Designing a minibinder against a bacterial archease domain

The target is an archease domain-containing protein from Bacteria; archeases are known as partners of the RNA ligase RtcB. The binder is a minibinder of 63 residues. Every structure and every change in binding described here is computed by a model that judges predicted interfaces; nothing has been measured, and whether any of these designs really binds is unknown.

Target: MKVEAHTIKEVFEAALLGMSEIMKEGFCNRPSKGPLKVDLRITSKDRTCLLIDFLSEALSVSYDEKAVFCQLEIKKMKSNLLEASIYGAAIDKLDEEIKAVTYHEANLIKNQQNKWETFIIFDI

Starting binder: MKFTQKSAERKLERQLEAQKRVGQNDVESSSVELPDDPTVVILIFKKKDGREVHIRVRPRPPN

In silico complex, binder last:
Amino acid sequence: MKVEAHTIKEVFEAALLGMSEIMKEGFCNRPSKGPLKVDLRITSKDRTCLLIDFLSEALSVSYDEKAVFCQLEIKKMKSNLLEASIYGAAIDKLDEEIKAVTYHEANLIKNQQNKWETFIIFDI
Amino acid sequence: MKFTQKSAERKLERQLEAQKRVGQNDVESSSVELPDDPTVVILIFKKKDGREVHIRVRPRPPN
């Protein structure tokens, strides 16, 4: 999966949505945030690792809550810290079970269009 | 619903298993915190590589 956006915040938002679309296509087309809210505080080594660690933790929460999270609300973000909330809803069945969010090929950088981009590889 | 110490510890164990499922196997320590609001629990994971994850959750509604 390739993610590209004007801001790092939007990259994180698009990445969560993209992962959730893999798990259940169309689930996130809902008009509301959903009833479930989970707050996360994650520290990591750098901005790229922070994105992967965020997705990995969101995935683990999805499995424990039997839910899909579609919306991200960032409260605080630094290169090595994320404080955020994810919002979602319970689901009976997934289309795909993602085994892992890998660090492979992940490199969050600005491109020539002055946008932030990275590849994200899921182990399915 | 409200967390008790027992239900908070069970939630911690379940979340730890979920992290293992997605390849997050490097947990050095885990703990649970019950804040003044008993409808919330904070799950705290410290990883061997120095990464920390705090997850604040409410009890899942029944049905």
């Amino acid at each position: 999966m390739k993610v590209e956006a004007h801001t790092i915040k939007e990259v994180f938002e698009a990445a969560l949505l993209g992962m959730s679309e893999i798990m259940k296509e169309g689930f996130c087309n809902r008009p509301s945030k959903g009833p479930l809210k989970v707050d996360l505080r994650i520290t990591s080594k750098d901005r790229t690792c922070l994105l992967i660690d965020f997705l990995s933790e969101a995935l683990s929460v999805s499995y424990d809550e039997k839910a899909v999270f579609c919306q991200l609300e960032i409260k605080k973000m630094k290169s090595n810290l994320l404080e955020a909330s994810i919002y979602g809803a319970a689901i009976d069945k997934l289309d795909e079970e993602i085994k892992a969010v890998t660090y492979h090929e992940a490199n969050l950088i600005k491109n020539q269009q002055n946008k932030w981009e990275t590849f994200i590889i899921f182990d399915i | 619903m409200k967390f008790t110490q027992k239900s908070a510890e069970r939630k911690l164990e379940r979340q730890l298993e979920a992290q293992k499922r997605v390849g997050q196997n490097d947990v050095e320590s885990s703990s649970v915190e019950l804040p003044d609001d008993p409808t919330v629990v904070i799950l705290i994971f410290k990883k061997k590589d120095g990464r920390e994850v705090h997850i604040r959750v409410r009890p899942r509604p029944p049905n």

The site on the target combines a strand, Leu36 to Thr43, with a helical stretch between Asp53 and Glu65, plus a few loop residues. It mixes exposed acids (Asp39, Asp53, Glu57, Asp64, Glu65, Glu97) with greasy side chains such as Leu40, Leu59 and Val61. The starting binder meets it with two elements. Along its first helix, Lys11 and Arg14 form salt bridges with target acids, while Gln15, Ala18 and Val22 lie against the target's helical stretch. Its third strand pairs backbone to backbone with the target strand through Glu52, His54 and Arg56, and Val53, Ile55 and Val57 pack between those pairings. This design is the first baseline; each variant below is compared with the baseline of its moment.

The first variant carries Q15R, in the middle of the binder's first helix. The model suggests that this swap leaves affinity for the target far lower than before. In the baseline, Gln15 hydrogen-bonds to the target's Ser60 and packs on Val61. With Arg15 the model finds no placement it trusts, so no new contacts can be read. A likely reason is size: arginine is bulkier than the glutamine that fits here. The baseline stays.

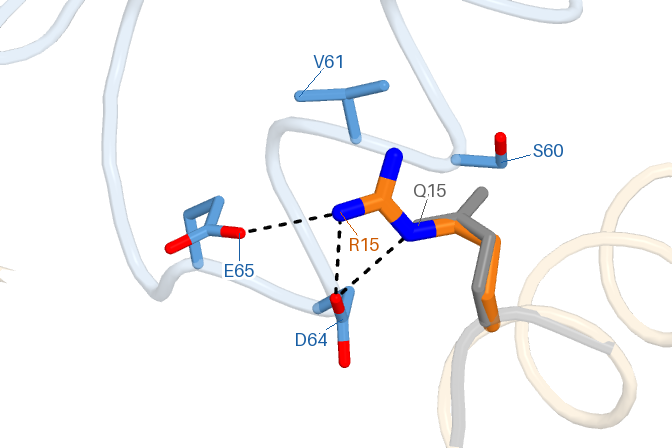
Close-up of Q15R, old side chain gray and new one orange, with the target's Ser60, Val61, Asp64 and Glu65 in blue. Only one of the repeated predictions is pictured each time, with dashes for its possible hydrogen bonds; only those that persist from model to model count as bonds in the text.

Next comes I55V, on the binder's third strand. When it is introduced into the baseline, predicted binding to the target declines. Ile55 packs on the target's Leu40 and Val61; Val55 still packs on Leu40 but no longer on Val61. The shorter side chain probably gives up some greasy contact. The baseline is unchanged.

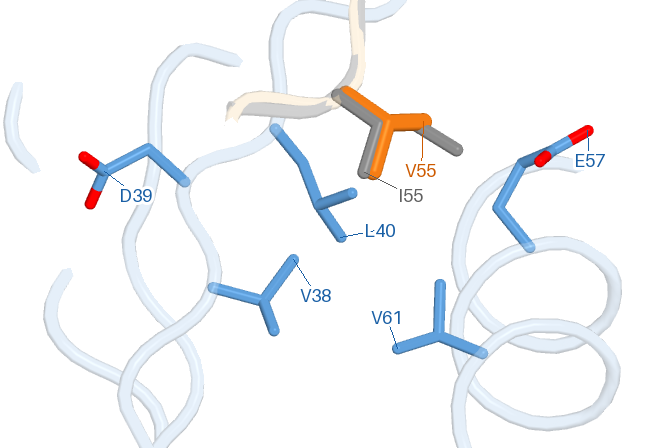
Close-up of I55V beside the target's Leu40 and Val61.

The third variant combines R14K/Q19R/V53I, two swaps on the first helix and one on the third strand. Together they are predicted to weaken binding to the target severely. Before the swaps, Arg14 forms a salt bridge with the target's Asp64, Gln19 hydrogen-bonds to Glu57, and Val53 packs on Glu57. Afterward the predicted complex is too uncertain to show what replaces these contacts, and the blame cannot be divided among the three. The baseline stays.

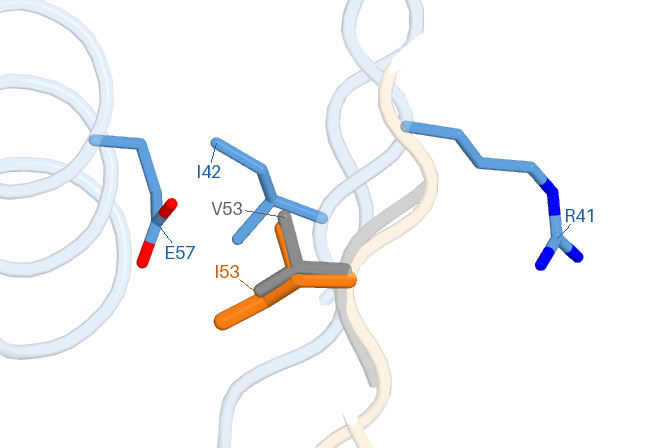
Close-up of V53I, one of three swaps in this variant, near the target's Arg41, Ile42 and Glu57.

A18D places an acid on the helix face that meets the target. The binder with this swap underperforms the baseline in the prediction. Ala18 is small and packs against the target's Ser60 and Asp64. Asp18 brings a negative charge close to Asp64, and repulsion between the two acids may be the cause, though the pose is too unsure to confirm it. The swap is not kept.

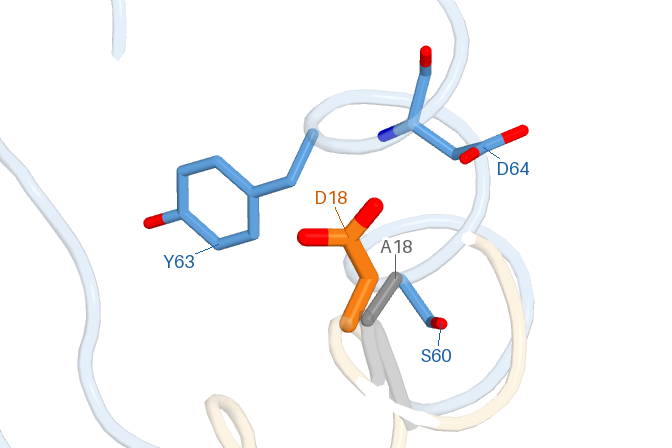
Close-up of A18D near the target's Ser60, Tyr63 and Asp64.

K11L changes a charged residue near the start of the first helix into a greasy one. Carrying K11L, the modelled complex appears far less stable than the baseline. Lys11 forms salt bridges with the target's Asp64 and Glu65. Leucine has no charge to offer them, which plausibly explains the loss, although the model settles on no dependable arrangement for the variant. Lys11 remains in the baseline.

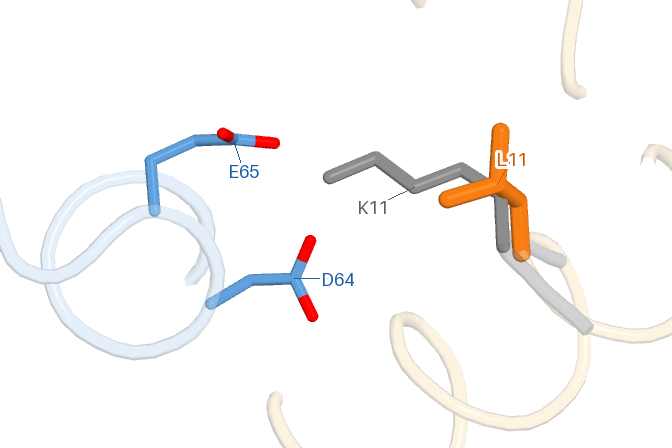
Close-up of K11L facing the target's Asp64 and Glu65.

R10A alters the neighboring helix residue. The model suggests that it leaves affinity for the target about where it was. Neither Arg10 nor Ala10 makes a steady contact with the target, so a small effect is unsurprising. The baseline keeps Arg10.

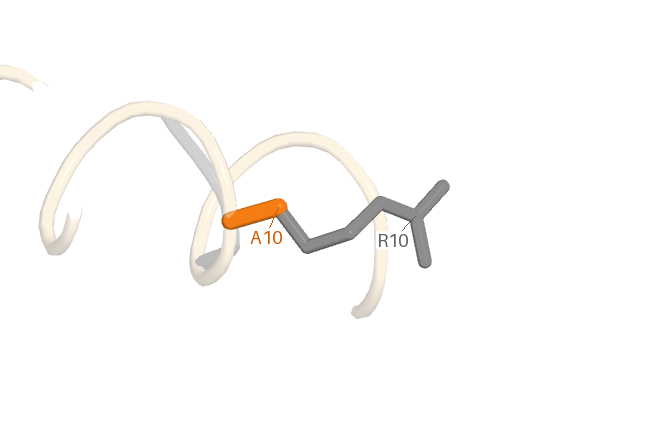
Close-up of R10A, with no target residue close enough to be drawn.

R51G strips the side chain from a position on the third strand. When it is introduced into the baseline, binding to the target is predicted to decline. Arg51 packs on the target's Thr43 and Ser44 and forms a salt bridge with Asp53; Gly51 only grazes Thr43. Gln19 of the binder newly packs on Glu57, but this apparently does not make up for the lost charge pairing and packing. Arg51 stays.

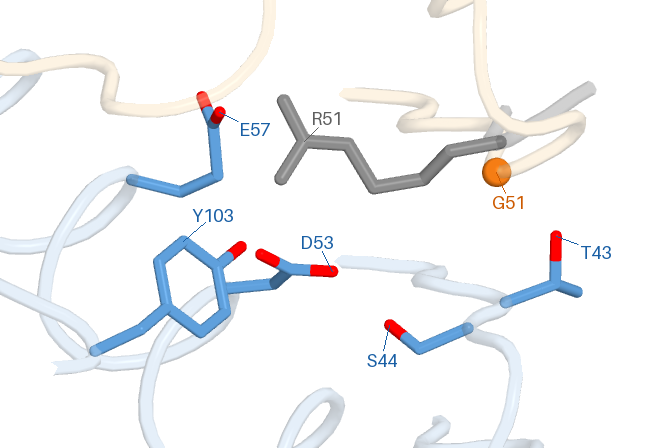
Close-up of R51G near the target's Thr43, Ser44 and Asp53.

The next variant carries Q5R/R14K/Q24L: two swaps on the first helix and one in the loop that follows it. This combination is predicted to strengthen binding to the target. Residue 5 has no steady target contact in either form. Lys14 makes only marginal contact with Asp64, where Arg14 had a salt bridge. At position 24, glutamine packs on the target's Ser56, while leucine packs on both Ser56 and Glu57. The broader packing of Leu24 may help, but the swaps are not separated here. All three enter the new baseline.

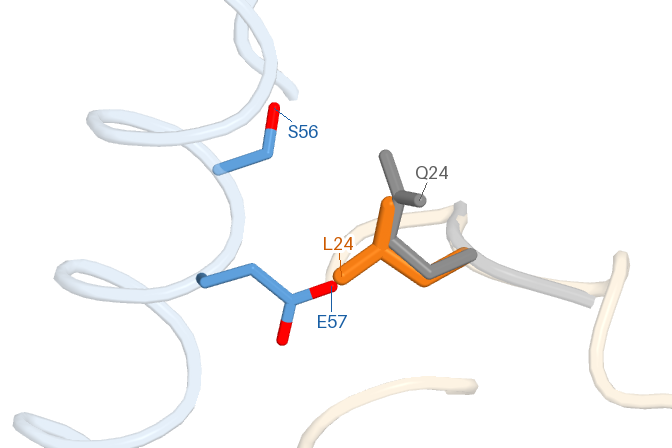
Close-up of Q24L, one of three swaps in this variant, with the target's Ser56 and Glu57.

T39Q sits in a binder loop. The binder with this swap is predicted to match the baseline. Position 39 has no steady contact with the target before or after. Arg60 of the binder gains a salt bridge with the target's Glu65 in the new model, yet no clear benefit follows. Thr39 is retained.

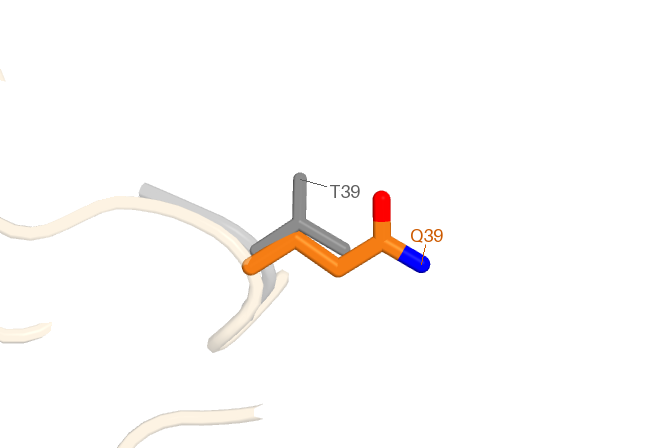
Close-up of T39Q, with no target residue close enough to be drawn.

V41A trims a side chain on the binder's second strand. Carrying V41A, the modelled complex appears more stable than the baseline. Neither Val41 nor Ala41 steadily touches the target, and Val57 of the binder even loses its packing on the target's Val38. The contacts therefore do not explain the gain. Ala41 joins the baseline.

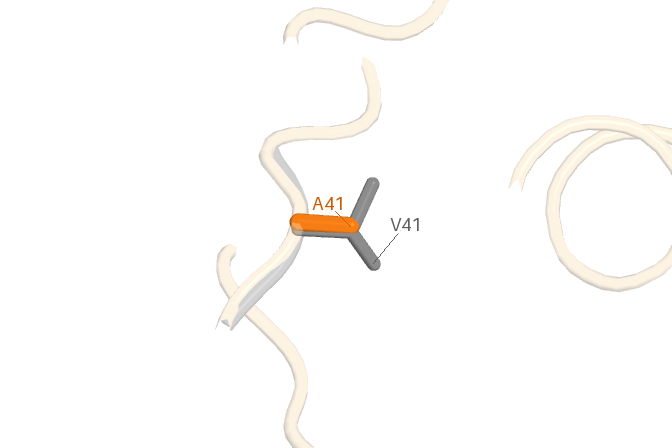
Close-up of V41A, with no target residue close enough to be drawn.

K11H/R21K/E52Q changes two helix residues and one on the third strand. The model suggests that the trio leaves affinity for the target far lower than before. Lys11 has its salt bridges with Asp64 and Glu65; Arg21 packs on the target's Tyr63 and forms a salt bridge with Glu97; Glu52 pairs with Thr43 through its backbone. No reliable pose emerges for the variant. Histidine is often uncharged, so weaker pairing at position 11 is plausible, but the shares of the three swaps remain unknown. The baseline stands.

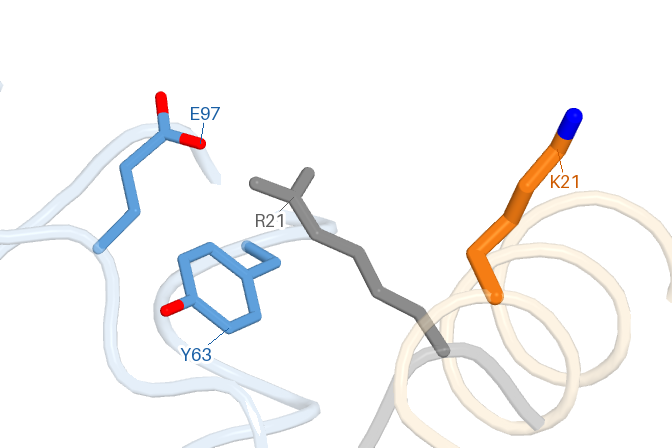
Close-up of R21K, one of three swaps, laid onto the earlier design's pose near the target's Tyr63 and Glu97.

Q15Y/R56N/V57N returns to the middle of the helix and adds two strand positions. When these swaps are introduced into the baseline, predicted binding to the target drops sharply. Gln15 hydrogen-bonds to Ser60 and packs on Val61 and Asp64; Arg56 pairs with Asp39 through its backbone and also forms a salt bridge with it; Val57 makes only slight contact with Val38 and Glu65. The new contacts cannot be trusted. Tyrosine, like arginine earlier, is larger than glutamine, but the loss of Arg56's charge could matter as well. None of the three is kept.

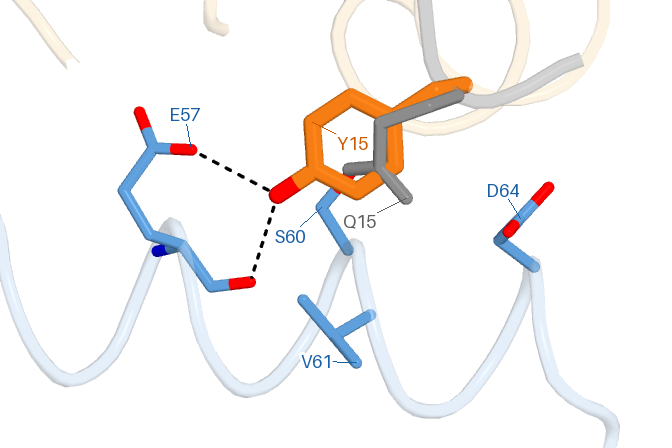
Close-up of Q15Y, one of three swaps, near the target's Ser60, Val61 and Asp64.

E52A/R56Q/R60V touches the third strand and the loop after it. Together the swaps are predicted to weaken binding to the target. Ala52 keeps the backbone hydrogen bonds to Thr43. Gln56 keeps its backbone pairing and hydrogen-bonds to Asp39, but the salt bridge is gone. Val60 loses everything Arg60 had: packing on Leu36, a hydrogen bond to the backbone of Glu65 and a salt bridge with that residue. Losing two positive charges opposite acids is a plausible cause, though the swaps were not tested apart. The baseline is unchanged.

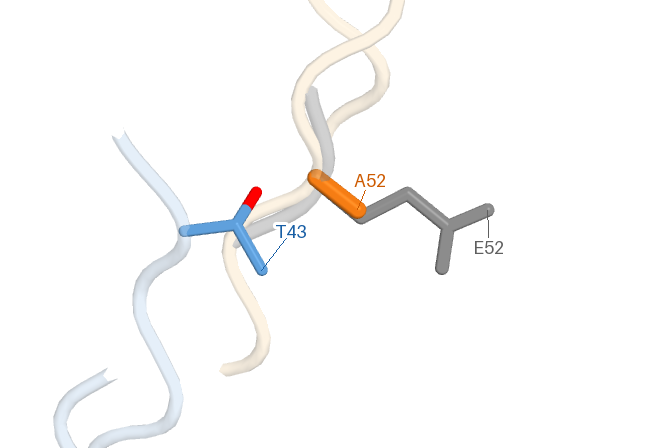
Close-up of E52A, one of three swaps in this variant, beside the target's Thr43.

V53Y puts a large aromatic ring on the third strand. The binder with this swap falls far short of the baseline in the prediction. Val53 packs on the target's Ile42 and Glu57. Tyrosine is much bulkier and probably does not fit the same space, though without a credible pose this stays an inference. Val53 is retained.

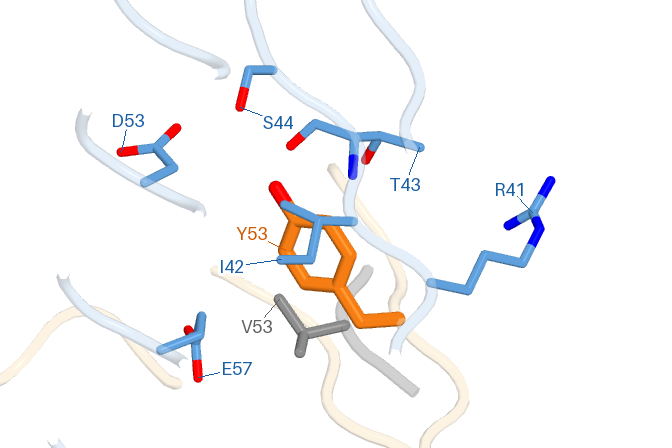
Close-up of V53Y, laid onto the earlier design's pose, near the target's Ile42 and Glu57.

K14R restores the arginine that the first helix originally had. Carrying K14R, the modelled complex appears more stable than the baseline. Lys14 hardly reaches Asp64, whereas Arg14 forms a salt bridge with it, which probably accounts for the gain. It also suggests that the earlier improvement with Q5R/R14K/Q24L came despite Lys14. Arg14 enters the baseline.

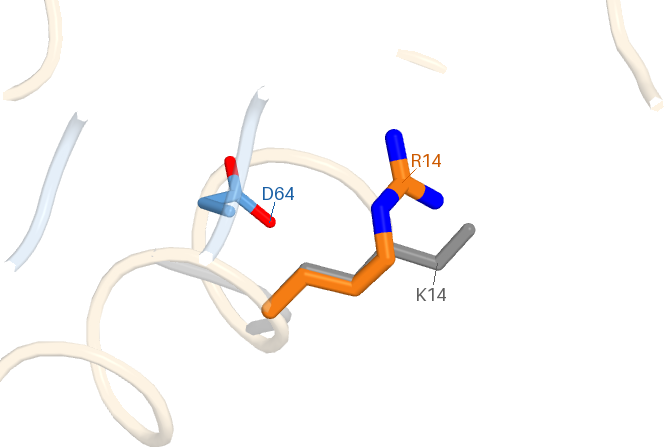
Close-up of K14R facing the target's Asp64.

K11L/R21H/E52N revisits three positions at once. The model suggests that these swaps leave affinity for the target far lower than before. The salt bridges of Lys11 with Asp64 and Glu65, Arg21's packing on Tyr63 and salt bridge with Glu97, and Glu52's backbone pairing with Thr43 are all put at risk, and no settled interface replaces them. K11L alone was already predicted to be very costly, so it may account for much of this loss; the other two remain unresolved. The baseline stays.

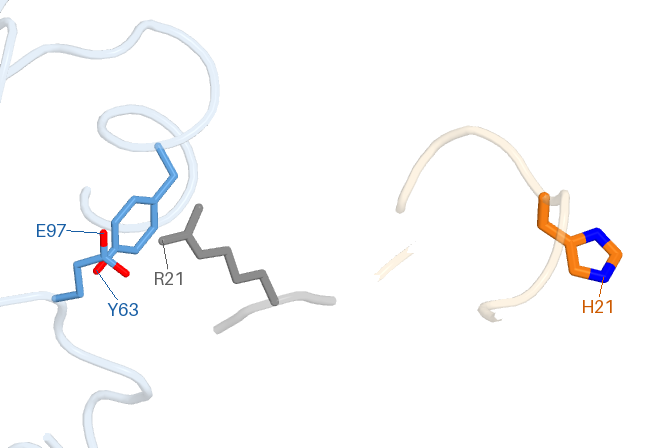
Close-up of R21H, one of three swaps, laid onto the earlier design's pose near the target's Tyr63 and Glu97.

P59A changes a loop residue just after the third strand. When it is introduced into the baseline, predicted binding to the target improves. Neither Pro59 nor Ala59 steadily touches the target, but nearby Val57 again packs on Val38. That regained greasy contact may contribute, though the contacts do not show how the swap brings it about. Ala59 is carried forward.

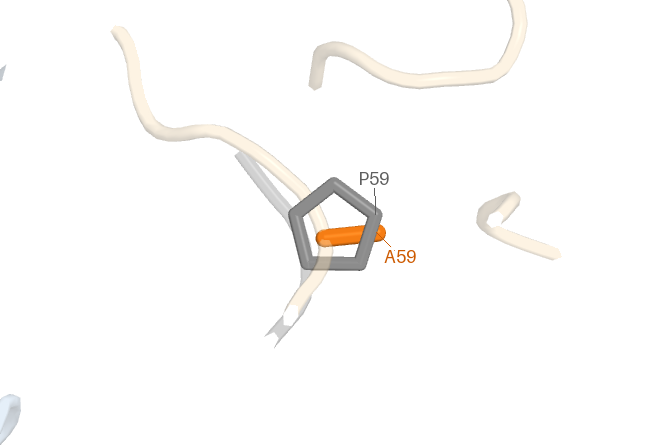
Close-up of P59A, with no target residue close enough to be drawn.

This last variant is the overall best, predicted to bind far better than the starting design. It differs from the start by Q5R/Q24L/V41A/P59A.

Final binder: MKFTRKSAERKLERQLEAQKRVGLNDVESSSVELPDDPTVAILIFKKKDGREVHIRVRARPPN

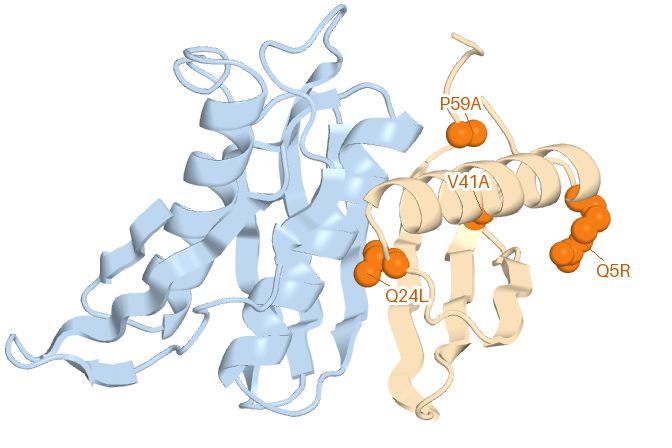
The whole final complex, target pale blue and binder pale orange, with the side chains that differ from the start as orange spheres.

What the predictions favor for this target is a positively charged helix beside a well-paired strand. On the helix, position 11 calls for lysine to face Asp64 and Glu65, and leucine there is costly. Position 14 favors arginine over lysine, opposite Asp64. Position 15 suits glutamine; arginine fails alone, and tyrosine fails in company. Position 18 should stay small and free of negative charge. Arg21, with its contacts to Tyr63 and Glu97, looks worth keeping, although its replacements were tried only alongside others. In the loop, leucine at 24 packs more broadly than glutamine, but its separate benefit is unproven.

On the strand, position 51 favors arginine, near Asp53, over glycine. Position 53 favors valine over tyrosine, and position 55 isoleucine over valine. Arg56 and Arg60 face Asp39 and Glu65, and the predictions lean toward keeping both, with the doubt that comes from combined swaps. At position 52 the contacts run through the backbone, so the role of its side chain is unsettled. Overall, it seems best to avoid removing positive charge opposite the target's acids, adding negative charge near Asp64, or forcing bulk into snug positions. V41A and P59A also show that residues without steady target contacts can shift the prediction, for reasons the contacts alone do not reveal.